The target is a CheY-like chemotaxis protein from Parvularcula.

Target sequence: MNPLAYFASNDSGFPAFGSSADEPADLTALRGKRVLLVEDEALVAMELELAIENVGAEVIGPASTLARAEEATRAERIDAAILDINLNGQDVFPVADYLVARGIPFVFQTGHGQRRDLVERYPDVPICKKPQPSSAVLQALGEVVRRRSQPS

Starting minibinder: SDEARRRRERLRRLIDKLEKKEEDEDESERSIDRRKNLLEMLIDELEEDIKKNPEGKPENEDYIEELQELLKKFERKAEERRRERRRR

Folding the sequences together gives this model.
Amino acid sequence: MNPLAYFASNDSGFPAFGSSADEPADLTALRGKRVLLVEDEALVAMELELAIENVGAEVIGPASTLARAEEATRAERIDAAILDINLNGQDVFPVADYLVARGIPFVFQTGHGQRRDLVERYPDVPICKKPQPSSAVLQALGEVVRRRSQPS
Amino acid sequence: SDEARRRRERLRRLIDKLEKKEEDEDESERSIDRRKNLLEMLIDELEEDIKKNPEGKPENEDYIEELQELLKKFERKAEERRRERRRR
Repeated sequence: MNPLAYFASNDSGFPAFGSSADEPADLTALRGKRVLLVEDEALVAMELELAIENVGAEVIGPASTLARAEEATRAERIDAAILDINLNGQDVFPVADYLVARGIPFVFQTGHGQRRDLVERYPDVPICKKPQPSSAVLQALGEVVRRRSQPS
Repeated sequence: SDEARRRRERLRRLIDKLEKKEEDEDESERSIDRRKNLLEMLIDELEEDIKKNPEGKPENEDYIEELQELLKKFERKAEERRRERRRR
């Protein structure tokens, strides 16, 4: 049973941090950002690519394999990321660990129930359960980006 | 079957958005090229679905035809951008 972190988008309820997302500010935070998209399913990748461009952000990738995602982290400046948990049977953790080490905000996507190790390893990273509207994924990402750019 | 219906609805919405996006005169050459590559991948995925699940063949073939037409339009759009760049 994975009740805690498989919610669809940024949580519109009251998490312990009390963030009530300002929807326009969350999407505005993505304007001009370079967003790494790691996704091996072309339909999902296209939906997200269009949504990323629609909010004024730039798509890096999409990277459909772990190897291509890792290459993108070395070759490109990345401001934020959307990571599918499962890349054709490979775990995305090396990329997620890199992003954490560099302080780059990101969100996970999952098509299955949330894995317990994911919540334990990445407690502050939003997890979007598929299917989700691309706008909800972008809102979740924008919230994390906005919080990182406004530390106090 | 409900999964198949929901997937068809997503594809229909995606195609509609792509048709609107094709009309966007401010779209960059890089975005058009990325879109072309993604369209090719999606067509390949639908073709693979036919091999694995022949039951869906007629519906996937219709979508493949629509996506191939969109790909041709984006190819023409990318060529127009390249010709404009070379003339400058």

All structures and outcomes here are computed predictions, and none has been tested experimentally.

Under R10K+R34T+R35L, the predicted interaction is less favoured than with the starting design, which is the first reference. Binder Arg34 and Arg35, on helix 2, form salt bridges with target Glu49 and Glu53 that neutral threonine and leucine cannot make. Lys10 keeps the bridge to target Glu47 but leaves Leu43. The lost charge pairing may contribute, though the replacements are not separated.

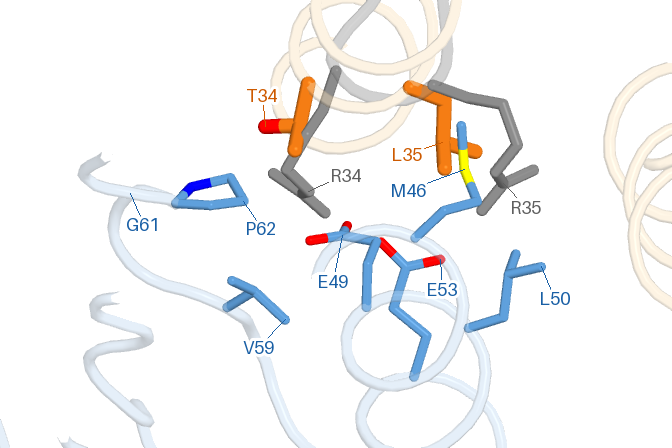
R34T+R35L near target Glu49, Glu53 and Pro62, with old side chains gray, new ones orange and target residues blue. The close-ups each come from a single predicted structure, whose polar contacts are dashed; the text counts only contacts that most of the models share.

With K21E+R34Q+E45R, the modelled association deteriorates sharply. No reliable pose emerges, so only the old contacts offer clues. Binder Glu21 puts an acid near target Glu53, Gln34 removes a positive charge from that area, and Arg45 displaces a glutamate that hydrogen-bonds to the backbone of target Ala42.

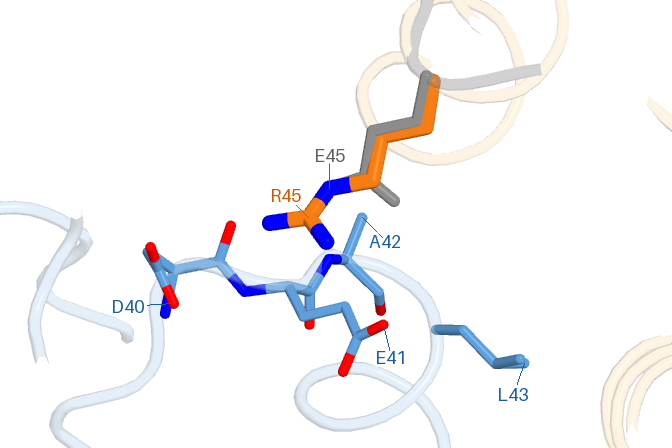
E45R laid onto the earlier pose, beside target Glu41, Ala42 and Leu43.

Carrying L14F, the candidate is predicted to bind far more weakly than the reference. Binder Leu14, on helix 1, rests against target Leu43 and Met46. Phenylalanine keeps both and reaches Leu50, but binder Arg34 loses its packing against target Glu49 and Pro62. The ring is probably too bulky here and shifts the neighbouring helix.

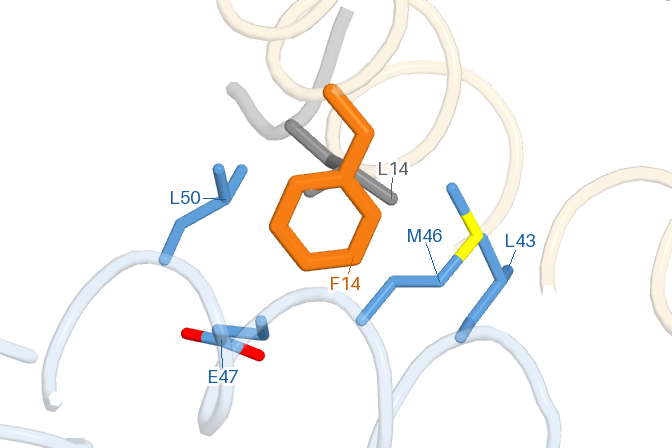
L14F with target Leu43, Met46, Glu47 and Leu50.

For L38T, the predicted outcome is tighter binding. Binder Leu38, on helix 2, lies against target Ala45, Met46, Glu49 and Pro62. Threonine stays on Ala45 and Met46 and hydrogen-bonds to Glu49, which suggests that a small polar residue suits this edge of the nonpolar patch. Binder Arg34 and Arg35 give up their salt bridges to Glu49, but Arg34 now bonds to the target's Val59 backbone, and the Arg35 backbone to Glu49. This candidate becomes the reference.

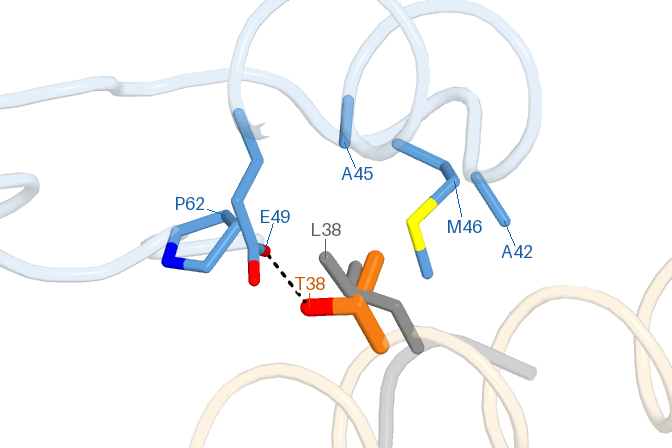
L38T with target Ala45, Met46, Glu49 and Pro62.

When L11P+L18K+R35M is modelled, the complex is strongly destabilized. The binder has no dependable placement. Proline tends to break a helix, Lys18 brings charge to where leucine covered target Met46 and Leu50, and Met35 cannot form a salt bridge with target Glu53. Any of these could be responsible.

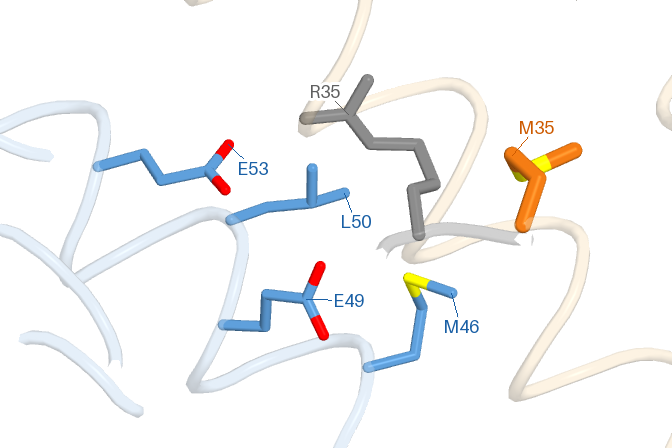
R35M laid onto the earlier pose, near target Met46, Glu49 and Glu53.

Under L11V+L14M+L18R, the computed interaction is heavily disfavoured. Binder Val11 and Met14 both contact target Leu43. Arg18 trades leucine's nonpolar contacts with target Met46 and Leu50 for a hydrogen bond to the Met46 backbone and a salt bridge with Glu49, while binder Arg35 loses its hold on both Met46 and Glu49. The new polar contacts may be poor compensation for the hydrophobic cover.

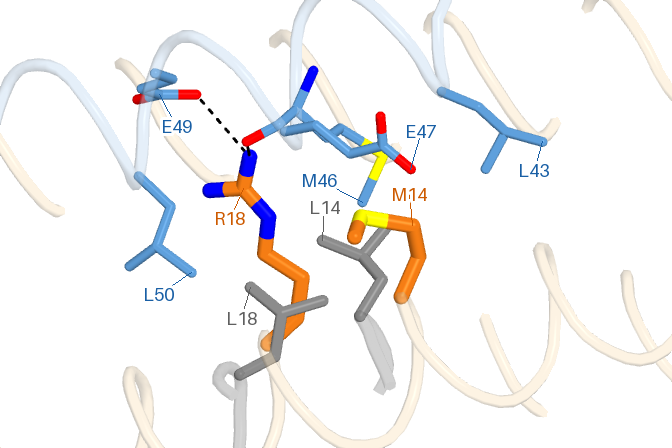
L14M+L18R with target Leu43, Met46, Glu49 and Leu50.

With R10Q+L14V+L46T, the predicted association improves. Binder Gln10 stays against target Leu43 and meets Glu47 with a hydrogen bond instead of a salt bridge. Val14 adds Leu43 to its contacts with target Met46 and Glu47, while binder position 46 has no persistent contact before or after. Elsewhere, binder Lys17, Lys21 and Leu42 gain target Glu47, Leu50 and Met46, respectively. Compact valine may let the helices settle closer, but its share is not isolated. All three replacements pass into the new reference.

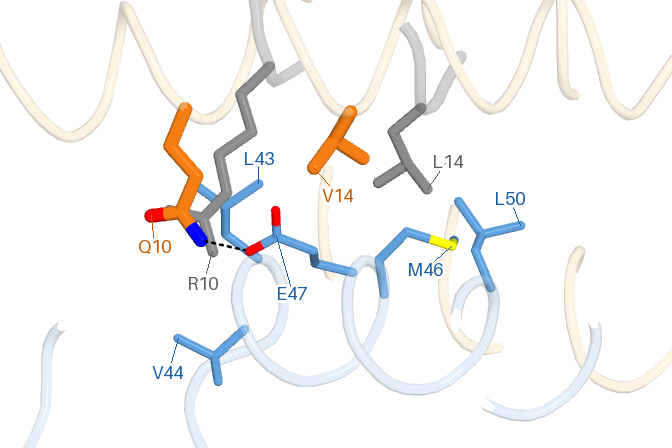
L14V+R10Q with target Leu43, Met46 and Glu47.

Carrying V14A+L42E+E45Y, the candidate is expected to be a much weaker binder. Its pose is too uncertain to read. On the binder, Ala14 offers less nonpolar surface, and Glu42 puts a charge where leucine covered target Ala42, Leu43 and Met46. Tyr45 removes a carboxylate that bonds to the backbone of target Ala42 and Leu43, at the start of a helix, where free amides typically welcome an acid.

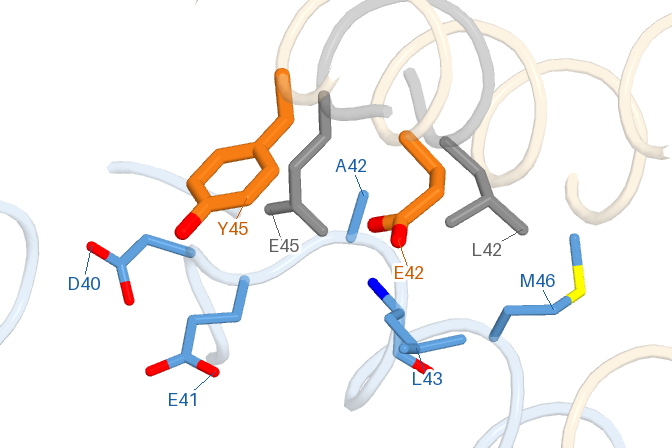
E45Y+L42E laid onto the earlier pose, by target Ala42, Leu43 and Met46.

For Q10R+S31Q+R34L, predicted binding is on par with the reference, which stays. Binder Arg10 restores its salt bridge to target Glu47, and Gln31, like serine, only grazes Glu53. Leu34 loses arginine's polar bonds but still lies against target Glu49, Val59, Gly61 and Pro62. Covering that surface may matter as much as charge, although the other replacements could mask a cost.

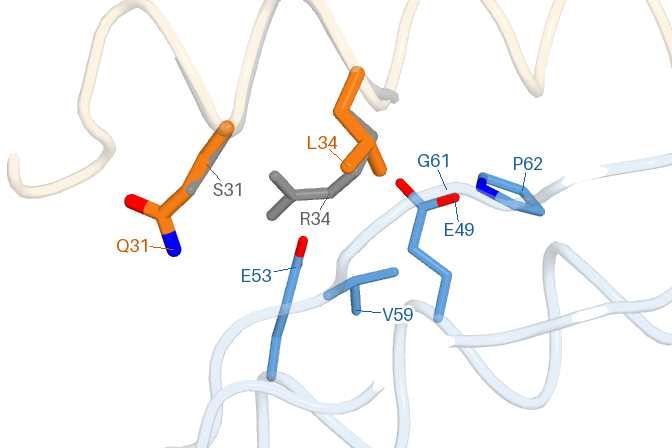
R34L+S31Q with target Glu49, Glu53, Val59 and Pro62.

When Q10D+S31V+E45R is modelled, the complex is less stable. Binder Asp10 loses the hydrogen bond to target Glu47, a like charge, and scarcely reaches Leu43. Val31 remains marginal. Arg45 pairs with target Glu41 but gives up the backbone bonds to Ala42 and Leu43, and binder Arg34 loses target Glu53. The new pairing apparently does not offset these losses.

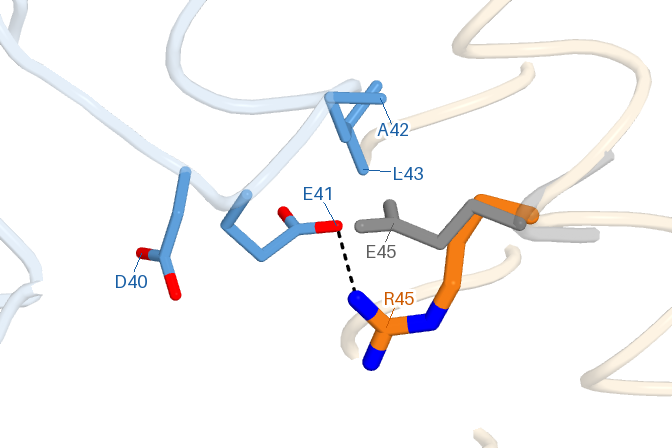
E45R with target Glu41, Ala42 and Leu43.

Under L18Y, the predicted interaction is disfavoured. Binder Tyr18 keeps leucine's contacts with target Met46 and Leu50 and adds a hydrogen bond to Glu49. However, binder Arg34 loses the target's Val59 backbone and Arg35 comes off Met46, so the larger ring may crowd helix 2.

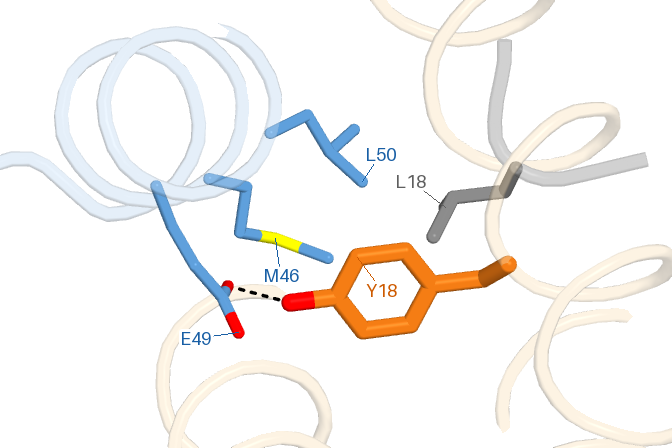
L18Y with target Met46, Glu49 and Leu50.

With K17E, the modelled association seems to hold, and the reference is unchanged. Binder Lys17, on helix 1, forms a salt bridge with target Glu47, whereas glutamate only brushes Leu50 and Asn54. That bridge appears dispensable.

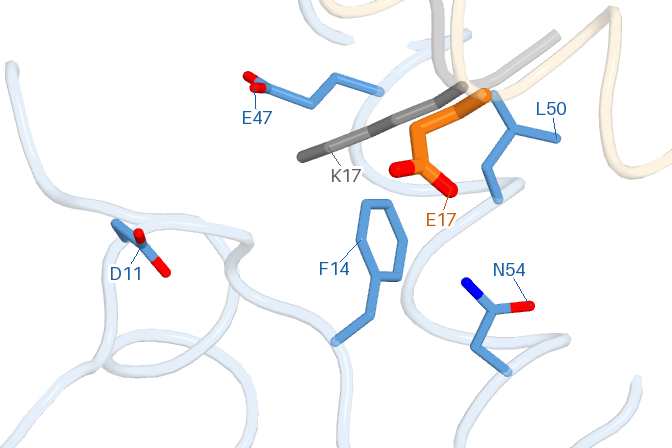
K17E with target Glu47, Leu50 and Asn54.

Carrying R35H, the candidate is predicted to bind about as well as the reference and is not adopted. Binder His35 exchanges the salt bridge with target Glu53 for hydrogen bonds to Glu49 and Glu53. It keeps the Met46 contact and its own backbone bond to Glu49, and also reaches Leu50. A compact hydrogen-bonding ring seems an adequate substitute for arginine.

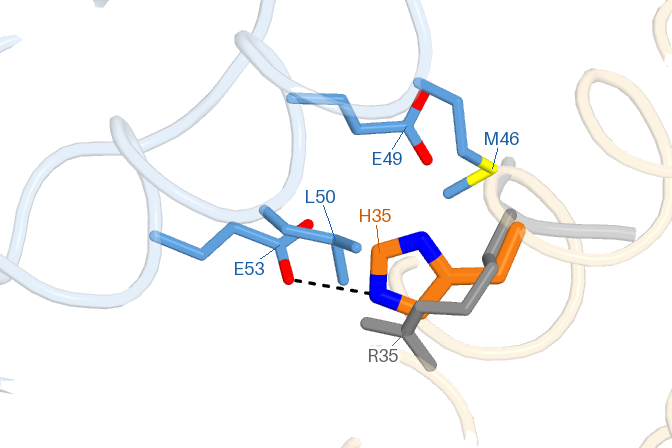
R35H with target Met46, Glu49, Leu50 and Glu53.

For R35Y, the prediction is much looser binding. Like histidine, binder Tyr35 touches target Met46, Glu49 and Leu50 and bonds to Glu53, but its backbone bond to Glu49 is gone. Binder Arg34 also loses the target's Val59 backbone, and Thr38 loses Ala45. The bigger ring plausibly pushes helix 2 out of position.

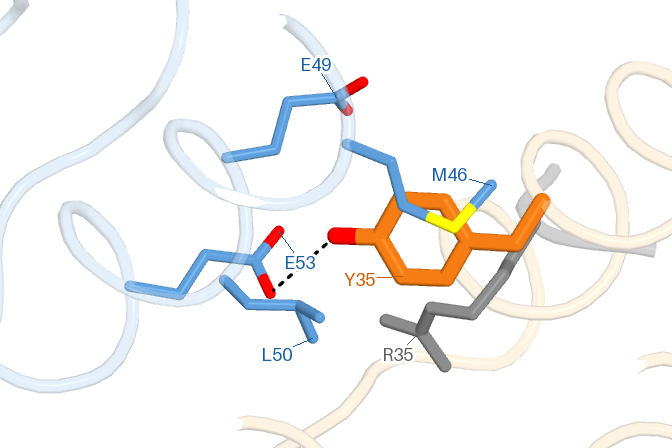
R35Y near target Met46, Glu49 and Glu53, with the old binder laid onto the new pose.

When M41A is modelled, the complex is greatly destabilized. Binder Met41, on helix 2, only skims target Ala42 and Ser64, and alanine makes no lasting contact. Other contacts rearrange, with binder Leu18 leaving target Met46 and Arg30 leaving Glu58. The methionine's own contacts do not explain so large an effect; it may support the binder's shape or orientation.

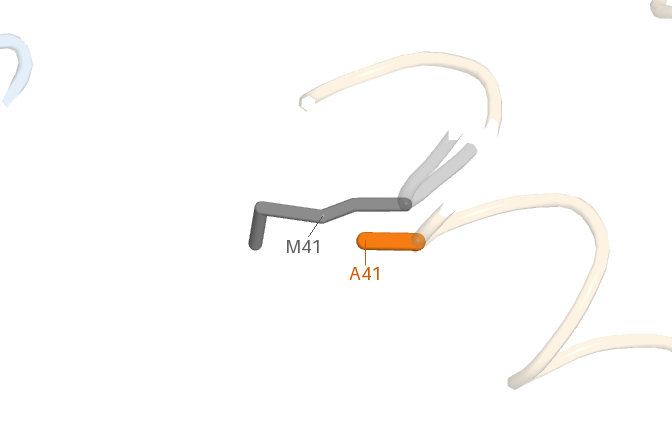
M41A with the old binder laid onto the new pose and no target residue close enough to draw.

Under K17R, the computed interaction is essentially unaffected, so the reference stands. Binder Arg17 makes the same salt bridge with target Glu47 as lysine, consistent with a tolerant position.

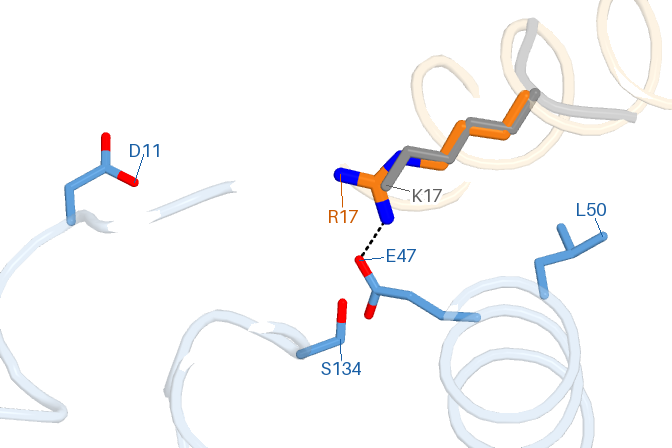
K17R with target Glu47 and Leu50.

With R35H+D44E+E69K, the predicted association holds level, and nothing is carried forward. Binder His35 again hydrogen-bonds to target Glu49 and Glu53. Binder positions 44, on helix 2, and 69, on helix 3, have no sustained target contact in either form.

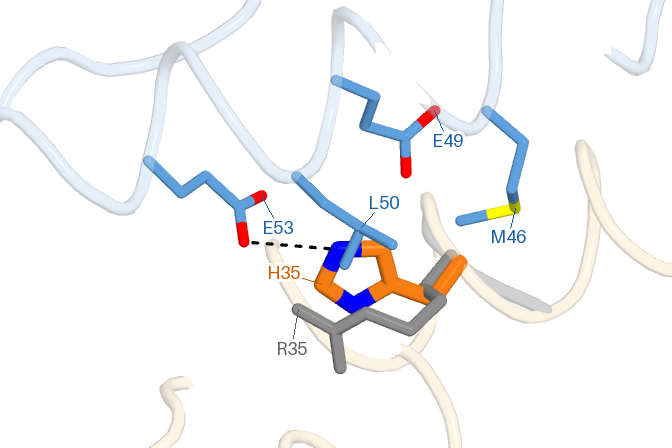
R35H beside target Met46, Glu49 and Glu53.

Carrying Q10R+K17E+R76A, the candidate is expected to bind much like the reference, which is retained. Binder Arg10 forms a salt bridge with target Glu47 as position 17 gives one up. Glu17 instead lies against target Phe14 and Leu50 and bonds to Asn54. Binder position 76, on helix 3, stays off the interface. Glu47 seems able to take its partner from more than one position.

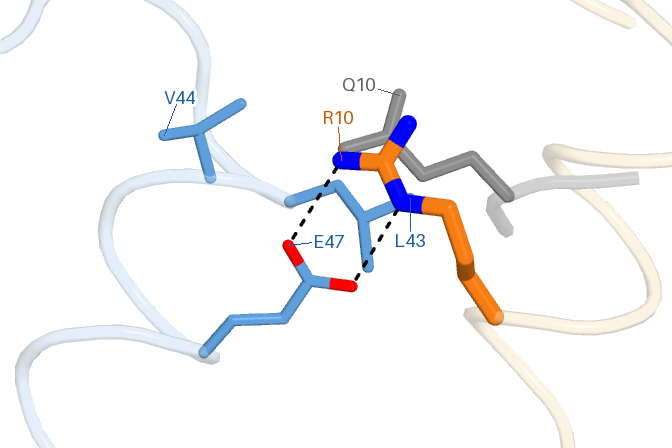
Q10R with target Leu43, Val44 and Glu47.

The best design overall is R10Q+L14V+L38T+L46T, predicted to bind far better than the start and with a confidently modelled interface.

Final sequence: SDEARRRREQLRRVIDKLEKKEEDEDESERSIDRRKNTLEMLIDETEEDIKKNPEGKPENEDYIEELQELLKKFERKAEERRRERRRR

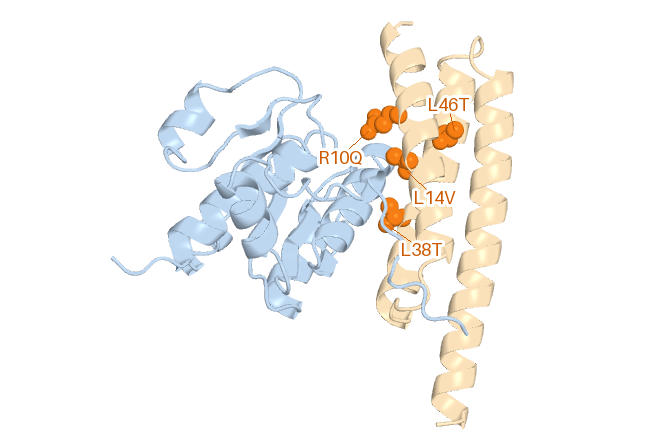
The final complex, with the target pale blue, the binder pale orange and side chains that differ from the start as orange spheres.

The predictions favor a binder that covers target Leu43, Met46 and Leu50 with modest aliphatic side chains: valine at binder position 14 and leucine at 18 and 42. Around that patch, they favor Thr38 hydrogen-bonding to target Glu49, binder Glu45 meeting the backbone of target Ala42 and Leu43, and binder Met41 left in place. Binder position 34 does well with arginine, or possibly leucine, against target Val59 and Pro62. Binder position 35 suits arginine or histidine facing target Glu53, and position 10 suits glutamine or arginine facing target Glu47, while position 17 accepts either charge.

The clearest things to avoid are phenylalanine at binder position 14, tyrosine at 18 or 35, and alanine at 41. Charges at 18 or 42, aspartate at 10, proline at 11 and the loss of Glu45 are also suspect, though they appear only in combinations. In these models, a new contact is seldom worth disturbing those the two helices already make.